# Binding the strand edge and helix of anti-sigma F factor

The surface covered by this 85-residue minibinder has two parts: the exposed edge of a β-sheet and the largely nonpolar face of a neighbouring helix. Both belong to anti-sigma F factor from Oceanobacillus iheyensis.

Target sequence: MKNEMSLAFASVSENEAFARVAVASFITQLDPTMDELTEIKTVVSEAVTNSIIHGYHNEPHHKVYIECVLQDDEIEITIRDEGVGIKDIDEAREPLYTSKPELERSGMGFTIIENFMDSVEVISAPEKGTSVYMTKQLSKSKTVYN

Starting binder: NSPYRDNLSAEMAESLEKEGALADFLINIFDNLGGGEVEIYVDPEDDVDILVFPPGATEKEKRKLRKKMRKQQRKREKERRKRRQ

Folding the sequences together gives this model.
């Protein structure tokens, strides 16, 4: 069974709390552990804050988009903005990933995101916005050896 | 089991954002989804619009509901602009 939620909201800091609650409420369908729930709330907070502060420079007339898909105890989250993008990704000419040291130096909390999610892909270019694609397999789906 | 729209005034959405109340409201929608899709739109000083598409909703039904929502959003924005003049 596959459930989908999309969320589009204005780039104001007050909406970060709404986004966090909406994603957390959505994933409860998969009965995550409290740690898993907290980790995903933190990831949403970091990625949304990156879009509002770094992508849009706190300008309130833009949109942040979140898509969340639940299937087979896996959570897929995409957080997208149409802001200024992450400068150093273009210089590497890699379409999918910025090096870990560059992300850490950005001050955008990607180390935290990478620590909590099973996969993280960042697609960004100057003036083309940023999309952060993330997945996490819930612990309850782990196979018990017989 | 039909597509539908729900709307929370800006004031009600803010009130529900107190911890627990907004989550309970959204969980009820999500728990009844059964493999469908939900679209949520949040703008500054505007209502929260929620579109619920249970499984089997056609693209025509989805477009009709989104169009109705967009029309109401524009109406509310126009009223806000008149009050600022």
């Amino acid at each position: 069974m596959k459930n989908e939620m999309s969320l589009a909201f204005a780039s104001v800091s007050e909406n970060e709390a709404f986004a966090r609650v909406a994603v957390a409420s959505f994933i409860t369908q998969l009965d995550p552990t409290m740690d898993e729930l907290t980790e995903i709330k933190t990831v949403v907070s970091e990625a949304v804050t990156n879009s509002i502060i770094h992508g849009y420079h706190n300008e309130p007339h833009h949109k942040v988009y979140i898509e969340c898909v639940l299937q087979d105890d896996e959570i897929e989250i995409t957080i997208r903005d149409e802001g200024v993008g992450i400068k150093d990704i273009d210089e590497a000419r890699e379409p999918l990933y910025t090096s870990k040291p560059e992300l850490e130096r950005s001050g955008m909390g990607f180390t935290i995101i990478e620590n909590f999610m099973d996969s993280v892909e960042v697609i960004s270019a100057p003036e083309k916005g940023t999309s952060v694609y993330m997945t996490k397999q819930l612990s309850k789906s782990k196979t018990v050896y017989n | 089991n039909s597509p539908y729209r729900d709307n929370l005034s800006a004031e009600m959405a803010e009130s529900l954002e107190k911890e627990g109340a907004l989550a309970d409201f959204l969980i009820n929608i999500f728990d009844n989804l059964g493999g469908g899709e939900v679209e949520i739109y949040v703008d500054p000083e505007d209502d929260v619009d929620i579109l619920v598409f249970p499984p089997g909703a056609t693209e025509k039904e989805k477009r009709k509901l989104r169009k109705k929502m967009r029309k109401q959003q524009r109406k509310r924005e126009k009223e806000r602009r008149k009050r600022r003049q």

The binder's second strand pairs with target residues E4 to A10, while its second helix lies across target F18, V21, A22, S25 and F26. All structures and outcomes here come from comparing computed predictions, not from measurements. Every replacement is in the binder, and each mutant is compared with the baseline, the best design so far.

## The ends of the paired strand

Are D to R at position 31, E to L at 37, P to L at 44 and D to G at 46 predicted to weaken the interaction?

No, the predicted interaction tightens slightly, and this mutant becomes the baseline. On the paired strand, L37 still rests against target E4 but no longer brings a negative charge to it. In the following loop, L44 keeps the contact with target A10 and adds P60. R31 gives up a faint contact with target Q29, and G46 grazes target N15. Binder D43 trades a salt bridge with target K63 for a backbone hydrogen bond to N15. Less repulsion and more packing may both help, but no replacement can be credited alone.

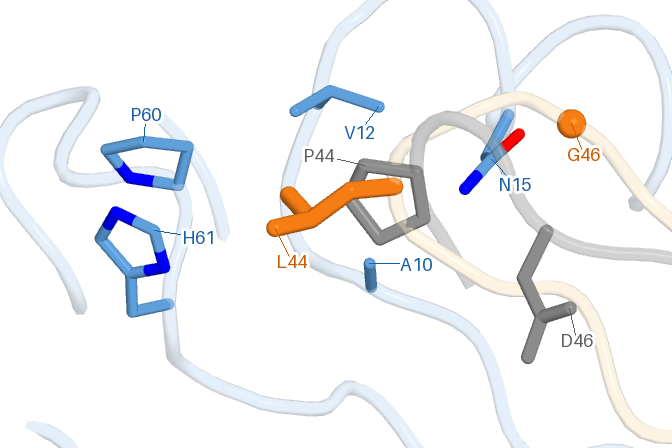
P to L at 44 and D to G at 46, with old side chains gray, new ones orange, and target residues, including A10, N15 and P60, blue. Only one of the repeated predictions is pictured each time, with dashes for its possible hydrogen bonds; some don't hold up in repeat predictions, and the text doesn't count them.

Does the mutant with R to N at position 31, L to N at 33, G to T at 36 and D to I at 43 show enhanced predicted affinity?

No, predicted affinity is greatly diminished, so the baseline stays. N31 only brushes target Q29, N33 loses leucine's packing against target N3, and I43 loses the hydrogen bond to target N15. Backbone bonds from binder positions 35, 36 and 38 to target N3 and E4 also vanish. Threonine may distort a loop shape that glycine allows, though it is not tested alone.

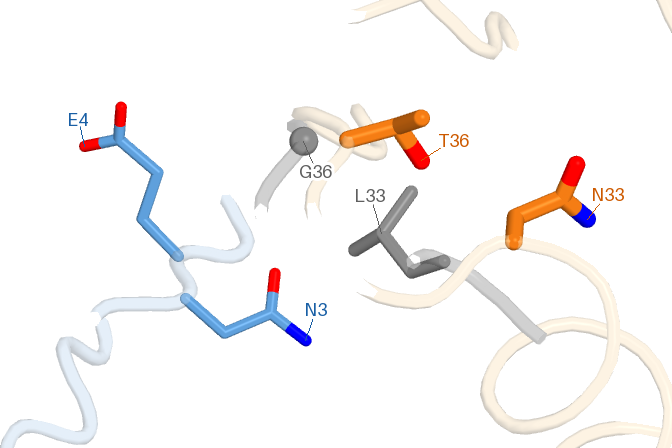
G to T at 36 and L to N at 33, with target N3 and E4.

## The periphery and the nonpolar core

Would N to G at position 7 strengthen the binder's modelled grip?

No, modelled binding stays roughly where it was, and the replacement is dropped. Neither residue at this first-strand position contacts the target steadily. Elsewhere, binder E17 gains contacts with target A17, R20 and V21 as binder E19 leaves V21, with no net benefit.

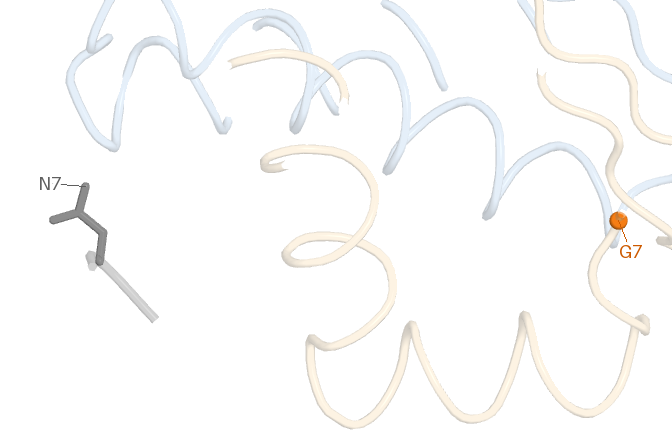
N to G at 7, with the old binder laid onto the new pose and no target residue near enough to draw.

Is predicted binding preserved with S to F at position 2, P to V at 3, I to M at 40 and V to M at 42?

Not quite: predicted binding is slightly reduced, and the baseline stands. Binder positions 2 and 3 make no lasting contact before or after. Both methionines keep the strand pairing, with M40 against target M5, L7 and F18, and M42 against target F9, N15 and F18. These unchanged partners leave the loss unexplained, although β-branched isoleucine and valine generally suit strands better.

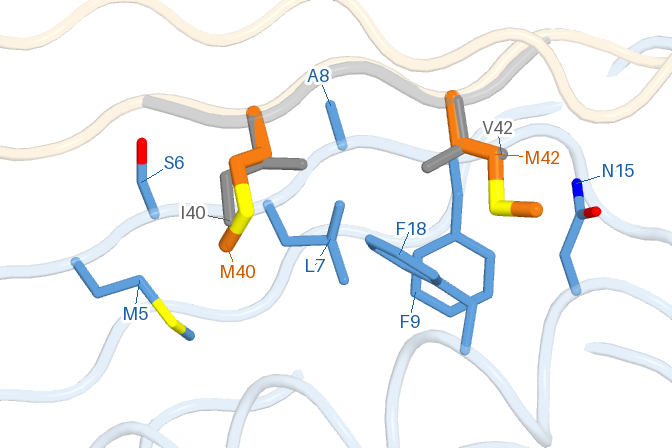
I to M at 40 and V to M at 42, with target M5, L7, F9, N15 and F18.

Would L to V at position 22 and L to I at 37 disrupt computed binding?

No, computed binding looks undisturbed, though neither replacement is kept. On the second helix, the shorter V22 holds target F18 but no longer reaches V21. I37 meets target E4 as leucine does, and binder Y4 picks up target D31 and K142.

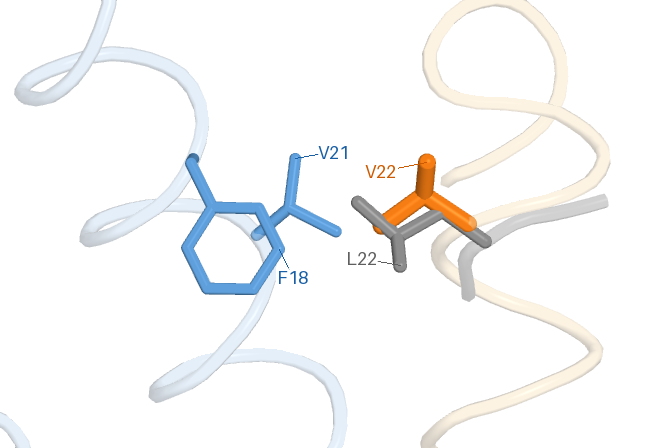
L to V at 22, with target F18 and V21.

Which better describes the mutant with F to M at position 30 and V to L at 42: a stronger predicted binder or a weaker one?

It is predicted to be much weaker and is set aside. On the second helix, F30 spans target M5, S25, F26 and Q29, whereas M30 retains only F26. The adjoining binder loop also loses contacts with target N3. L42 keeps all of valine's partners. Losing a broad ring that bridges the target's strand and helix is a plausible cause, but leucine's extra bulk could contribute.

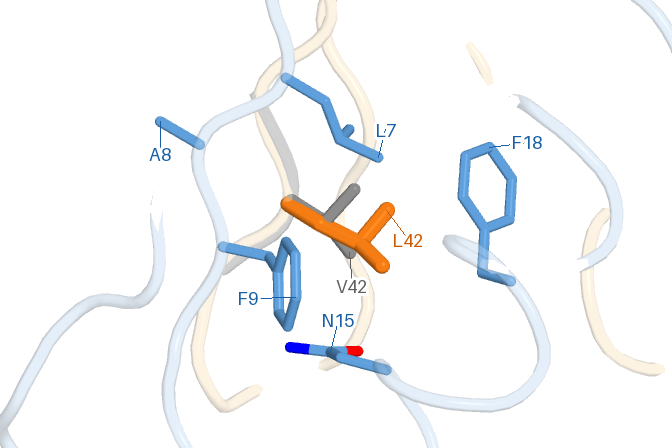
V to L at 42, with target A8, F9, N15 and F18.

## The first helix and the loop before the strand

Are E to Y at position 19 and G to F at 34 expected to weaken the interaction?

Yes, the predicted interaction weakens, and both are discarded. On the first helix, Y19 keeps target V21, adds A17 and hydrogen-bonds to R20. In the loop, F34 lies against target M1, which glycine only skims. However, binder L22 loses target V21, so the new rings may disturb existing packing.

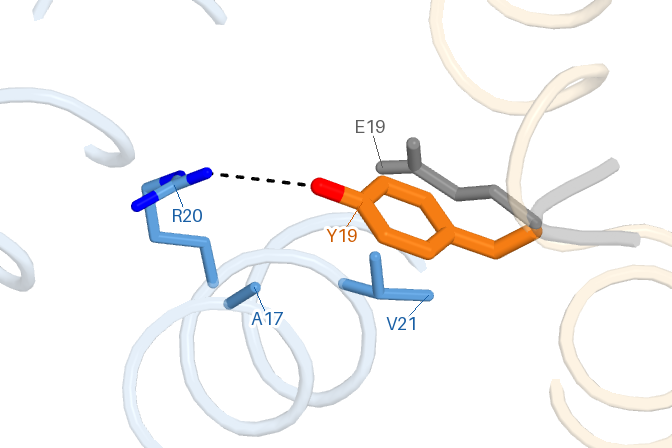
E to Y at 19, with target A17, R20 and V21.

Does the mutant with D to I at position 6 and G to P at 34 show enhanced computed affinity?

Yes, computed affinity is enhanced, and both replacements enter the baseline. Binder position 6 still has no stable target contact. P34 settles against target M1, while binder E19 and L33 lose their packing against target V21 and N3, respectively. Phenylalanine also reaches M1, so proline's advantage may lie in stiffening the loop, though an indirect effect of I6 cannot be excluded.

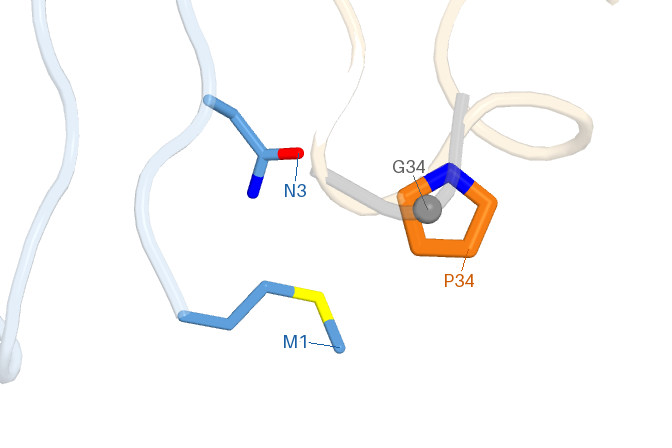
G to P at 34, with target M1 and N3.

Would E to W at position 17 strengthen the predicted grip?

No, predicted binding hardly moves, and the baseline is unchanged. Glutamate on the first helix just grazes target F18, while tryptophan covers target A17 and V21. Added contact at this edge apparently brings little.

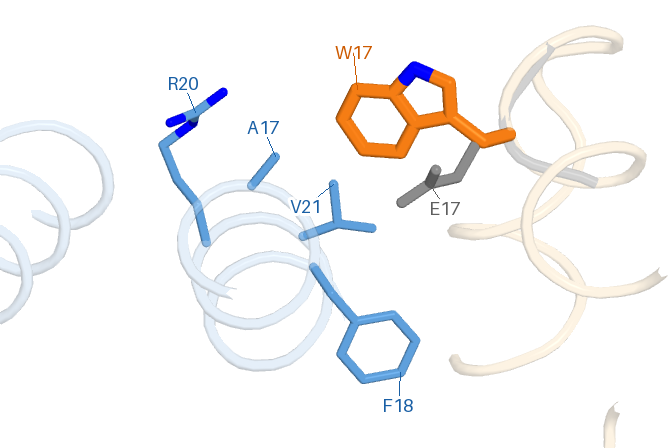
E to W at 17, with target A17, F18, R20 and V21.

## The third strand and the flanking loops

Is modelled binding preserved with V to R at position 48?

No, modelled binding is sharply reduced, and valine stays. From the third strand, V48 sits against target F18, as do binder L22, I40 and V42. The mutant cannot be placed reliably on the target, so its contacts are unknown. A long, charged side chain probably fits this nonpolar cluster poorly.

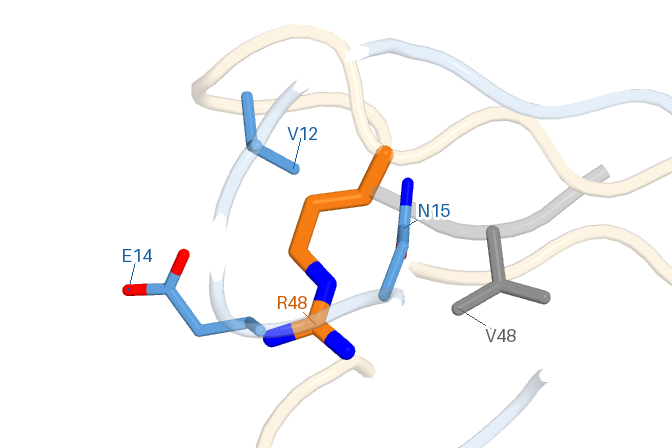
V to R at 48, with the old binder laid onto the new pose and target V12, E14 and N15 drawn.

Would L to E at position 44 disrupt predicted binding?

No, predicted binding looks undisturbed, and the baseline keeps leucine. Glutamate retains the contacts with target A10 and P60, and also touches and hydrogen-bonds to target H61. This loop site seems to accept either chemistry.

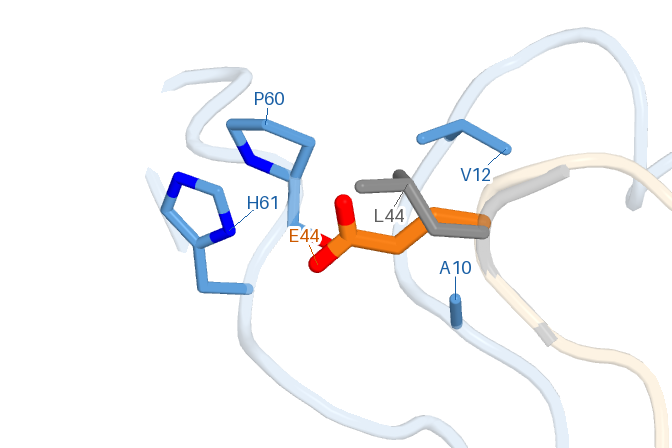
L to E at 44, with target A10, P60 and H61.

Is the mutant with L to N at position 33 expected to be a stronger binder than the baseline, or a weaker one?

It is predicted to be stronger and becomes the baseline. Both residues only brush target N3, so contacts do not explain the gain. Asparagine may better suit the loop's shape or its exposure to water. The same replacement appears in the earlier mutant carrying T36, whose large predicted loss therefore probably reflects the other replacements or the different loop context.

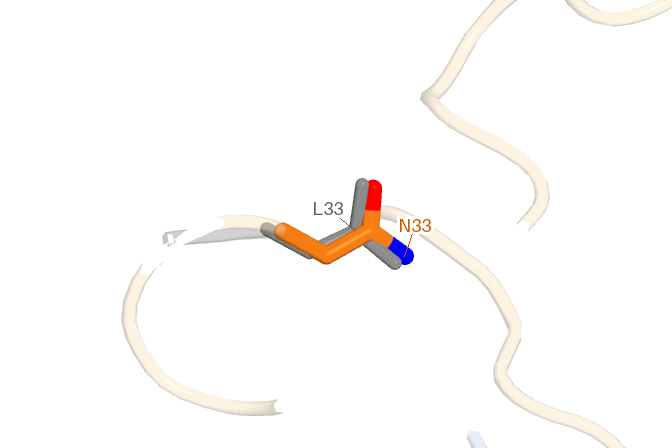
L to N at 33, with no target residue near enough to draw.

## Along the paired strand and second helix

Do V to H at position 38 and D to R at 43 weaken the computed interaction?

Yes, the computed interaction weakens greatly, and neither is kept. H38 maintains the backbone pairing with target E4 and S6, adding a hydrogen bond to E4 and contact with target M5. R43 preserves the backbone bond to target N15. Yet binder G35 and G36 lose their bonds to target N3 and E4, and binder Y41 leaves target A8. The bulkier histidine may unsettle the pairing, although arginine could share responsibility.

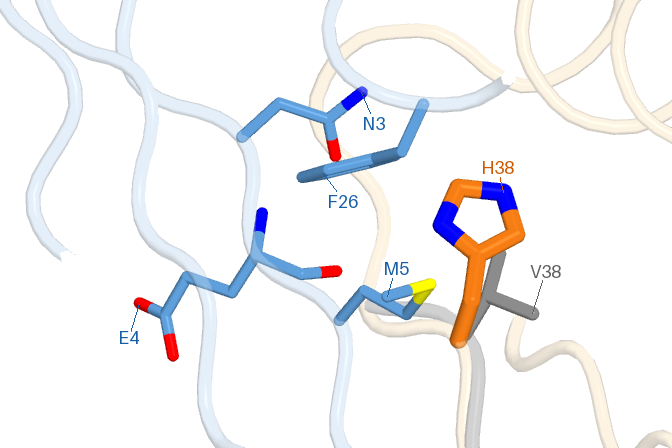
V to H at 38, with target N3, E4, M5 and F26.

Does the mutant with L to M at position 22 and I to S at 27 show enhanced modelled affinity?

No, modelled affinity is comparable, so the baseline holds. M22 keeps target F18 and V21, while the small S27 only skims target S25, where isoleucine packs. Binder L26 and R31 gain target F18 and Q29, perhaps offsetting this and the contacts that binder D43 and L44 lose with target N15 and A10.

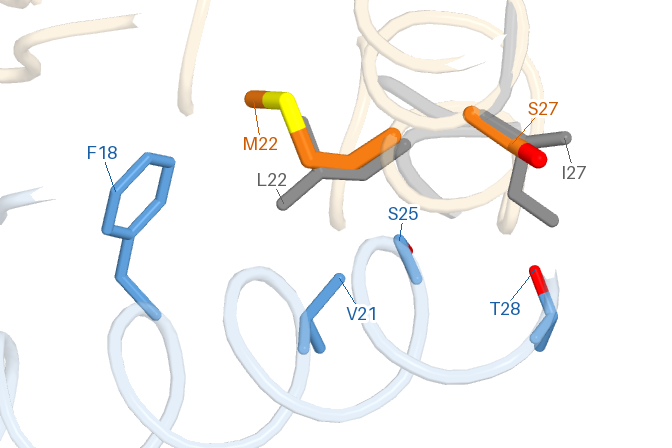
L to M at 22 and I to S at 27, with target F18, V21, S25 and T28.

Would L to E at position 44 strengthen the predicted grip now that the binder carries N33?

No, predicted binding again stays about level, and leucine remains. Glutamate keeps target A10 and hydrogen-bonds to target H61, this time giving up P60 in an apparently even exchange.

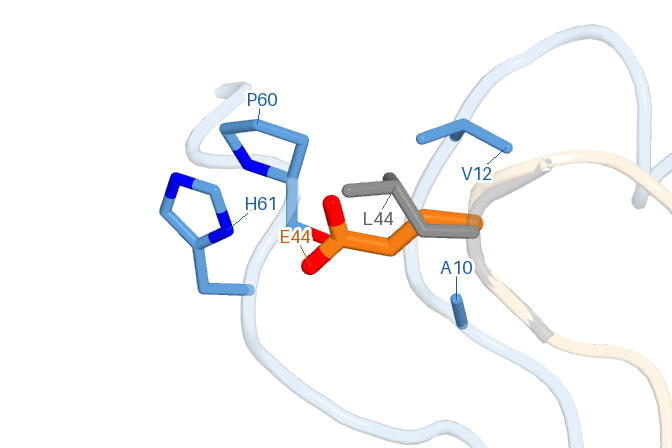
L to E at 44, beside target A10, V12, P60 and H61.

Is computed binding preserved with L to I at position 37 alone?

Yes, computed binding is essentially preserved, and the replacement is not carried forward. Both uncharged side chains lie against target E4, and their branching seems to matter little.

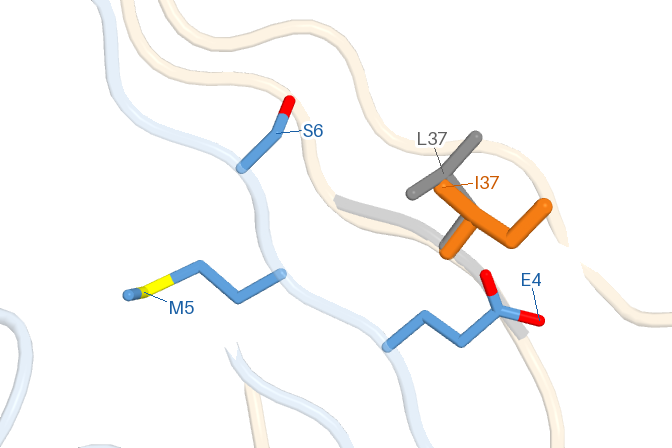
L to I at 37, with target E4, M5 and S6.

## The whole interface

The best design overall is the baseline that gains N33: NSPYRINLSAEMAESLEKEGALADFLINIFRNNPGGLVEIYVDLEGDVDILVFPPGATEKEKRKLRKKMRKQQRKREKERRKRRQ

Relative to the start, it carries I6, R31, N33, P34, L37, L44 and G46. It is predicted to bind far better, with a confidently modelled interface.

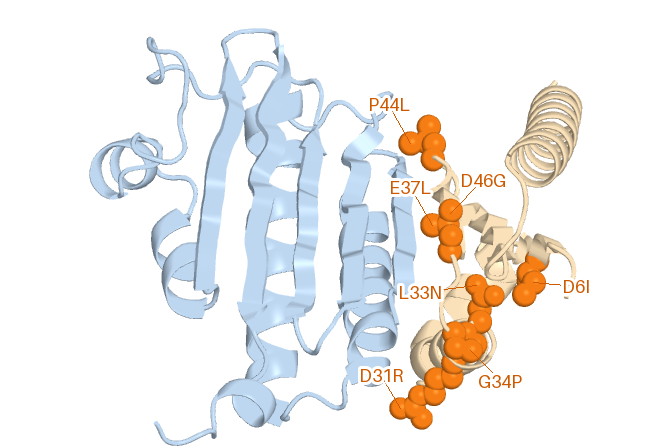
The final complex, with the target pale blue, the binder pale orange and side chains that differ from the start as orange spheres.

The predictions favor a binder that extends the target's sheet through the backbones of G36, V38, I40 and V42. They favor aliphatic side chains at binder positions 22, 40, 42 and 48 around target F18, and probably an aromatic ring at 30 against target M5 and F26. In the loop before the strand, asparagine at 33 fares best alongside proline at 34 and glycines at 35 and 36.

There is latitude at binder positions 22, 27 and 44, and either leucine or isoleucine serves at 37, beside the acidic target E4. The clearest thing to avoid is arginine at 48. Mutants with several replacements also caution against threonine at 36, methionine at 30 and larger side chains at 38 or 42, and extra aromatic contacts from the first helix bring no predicted gain.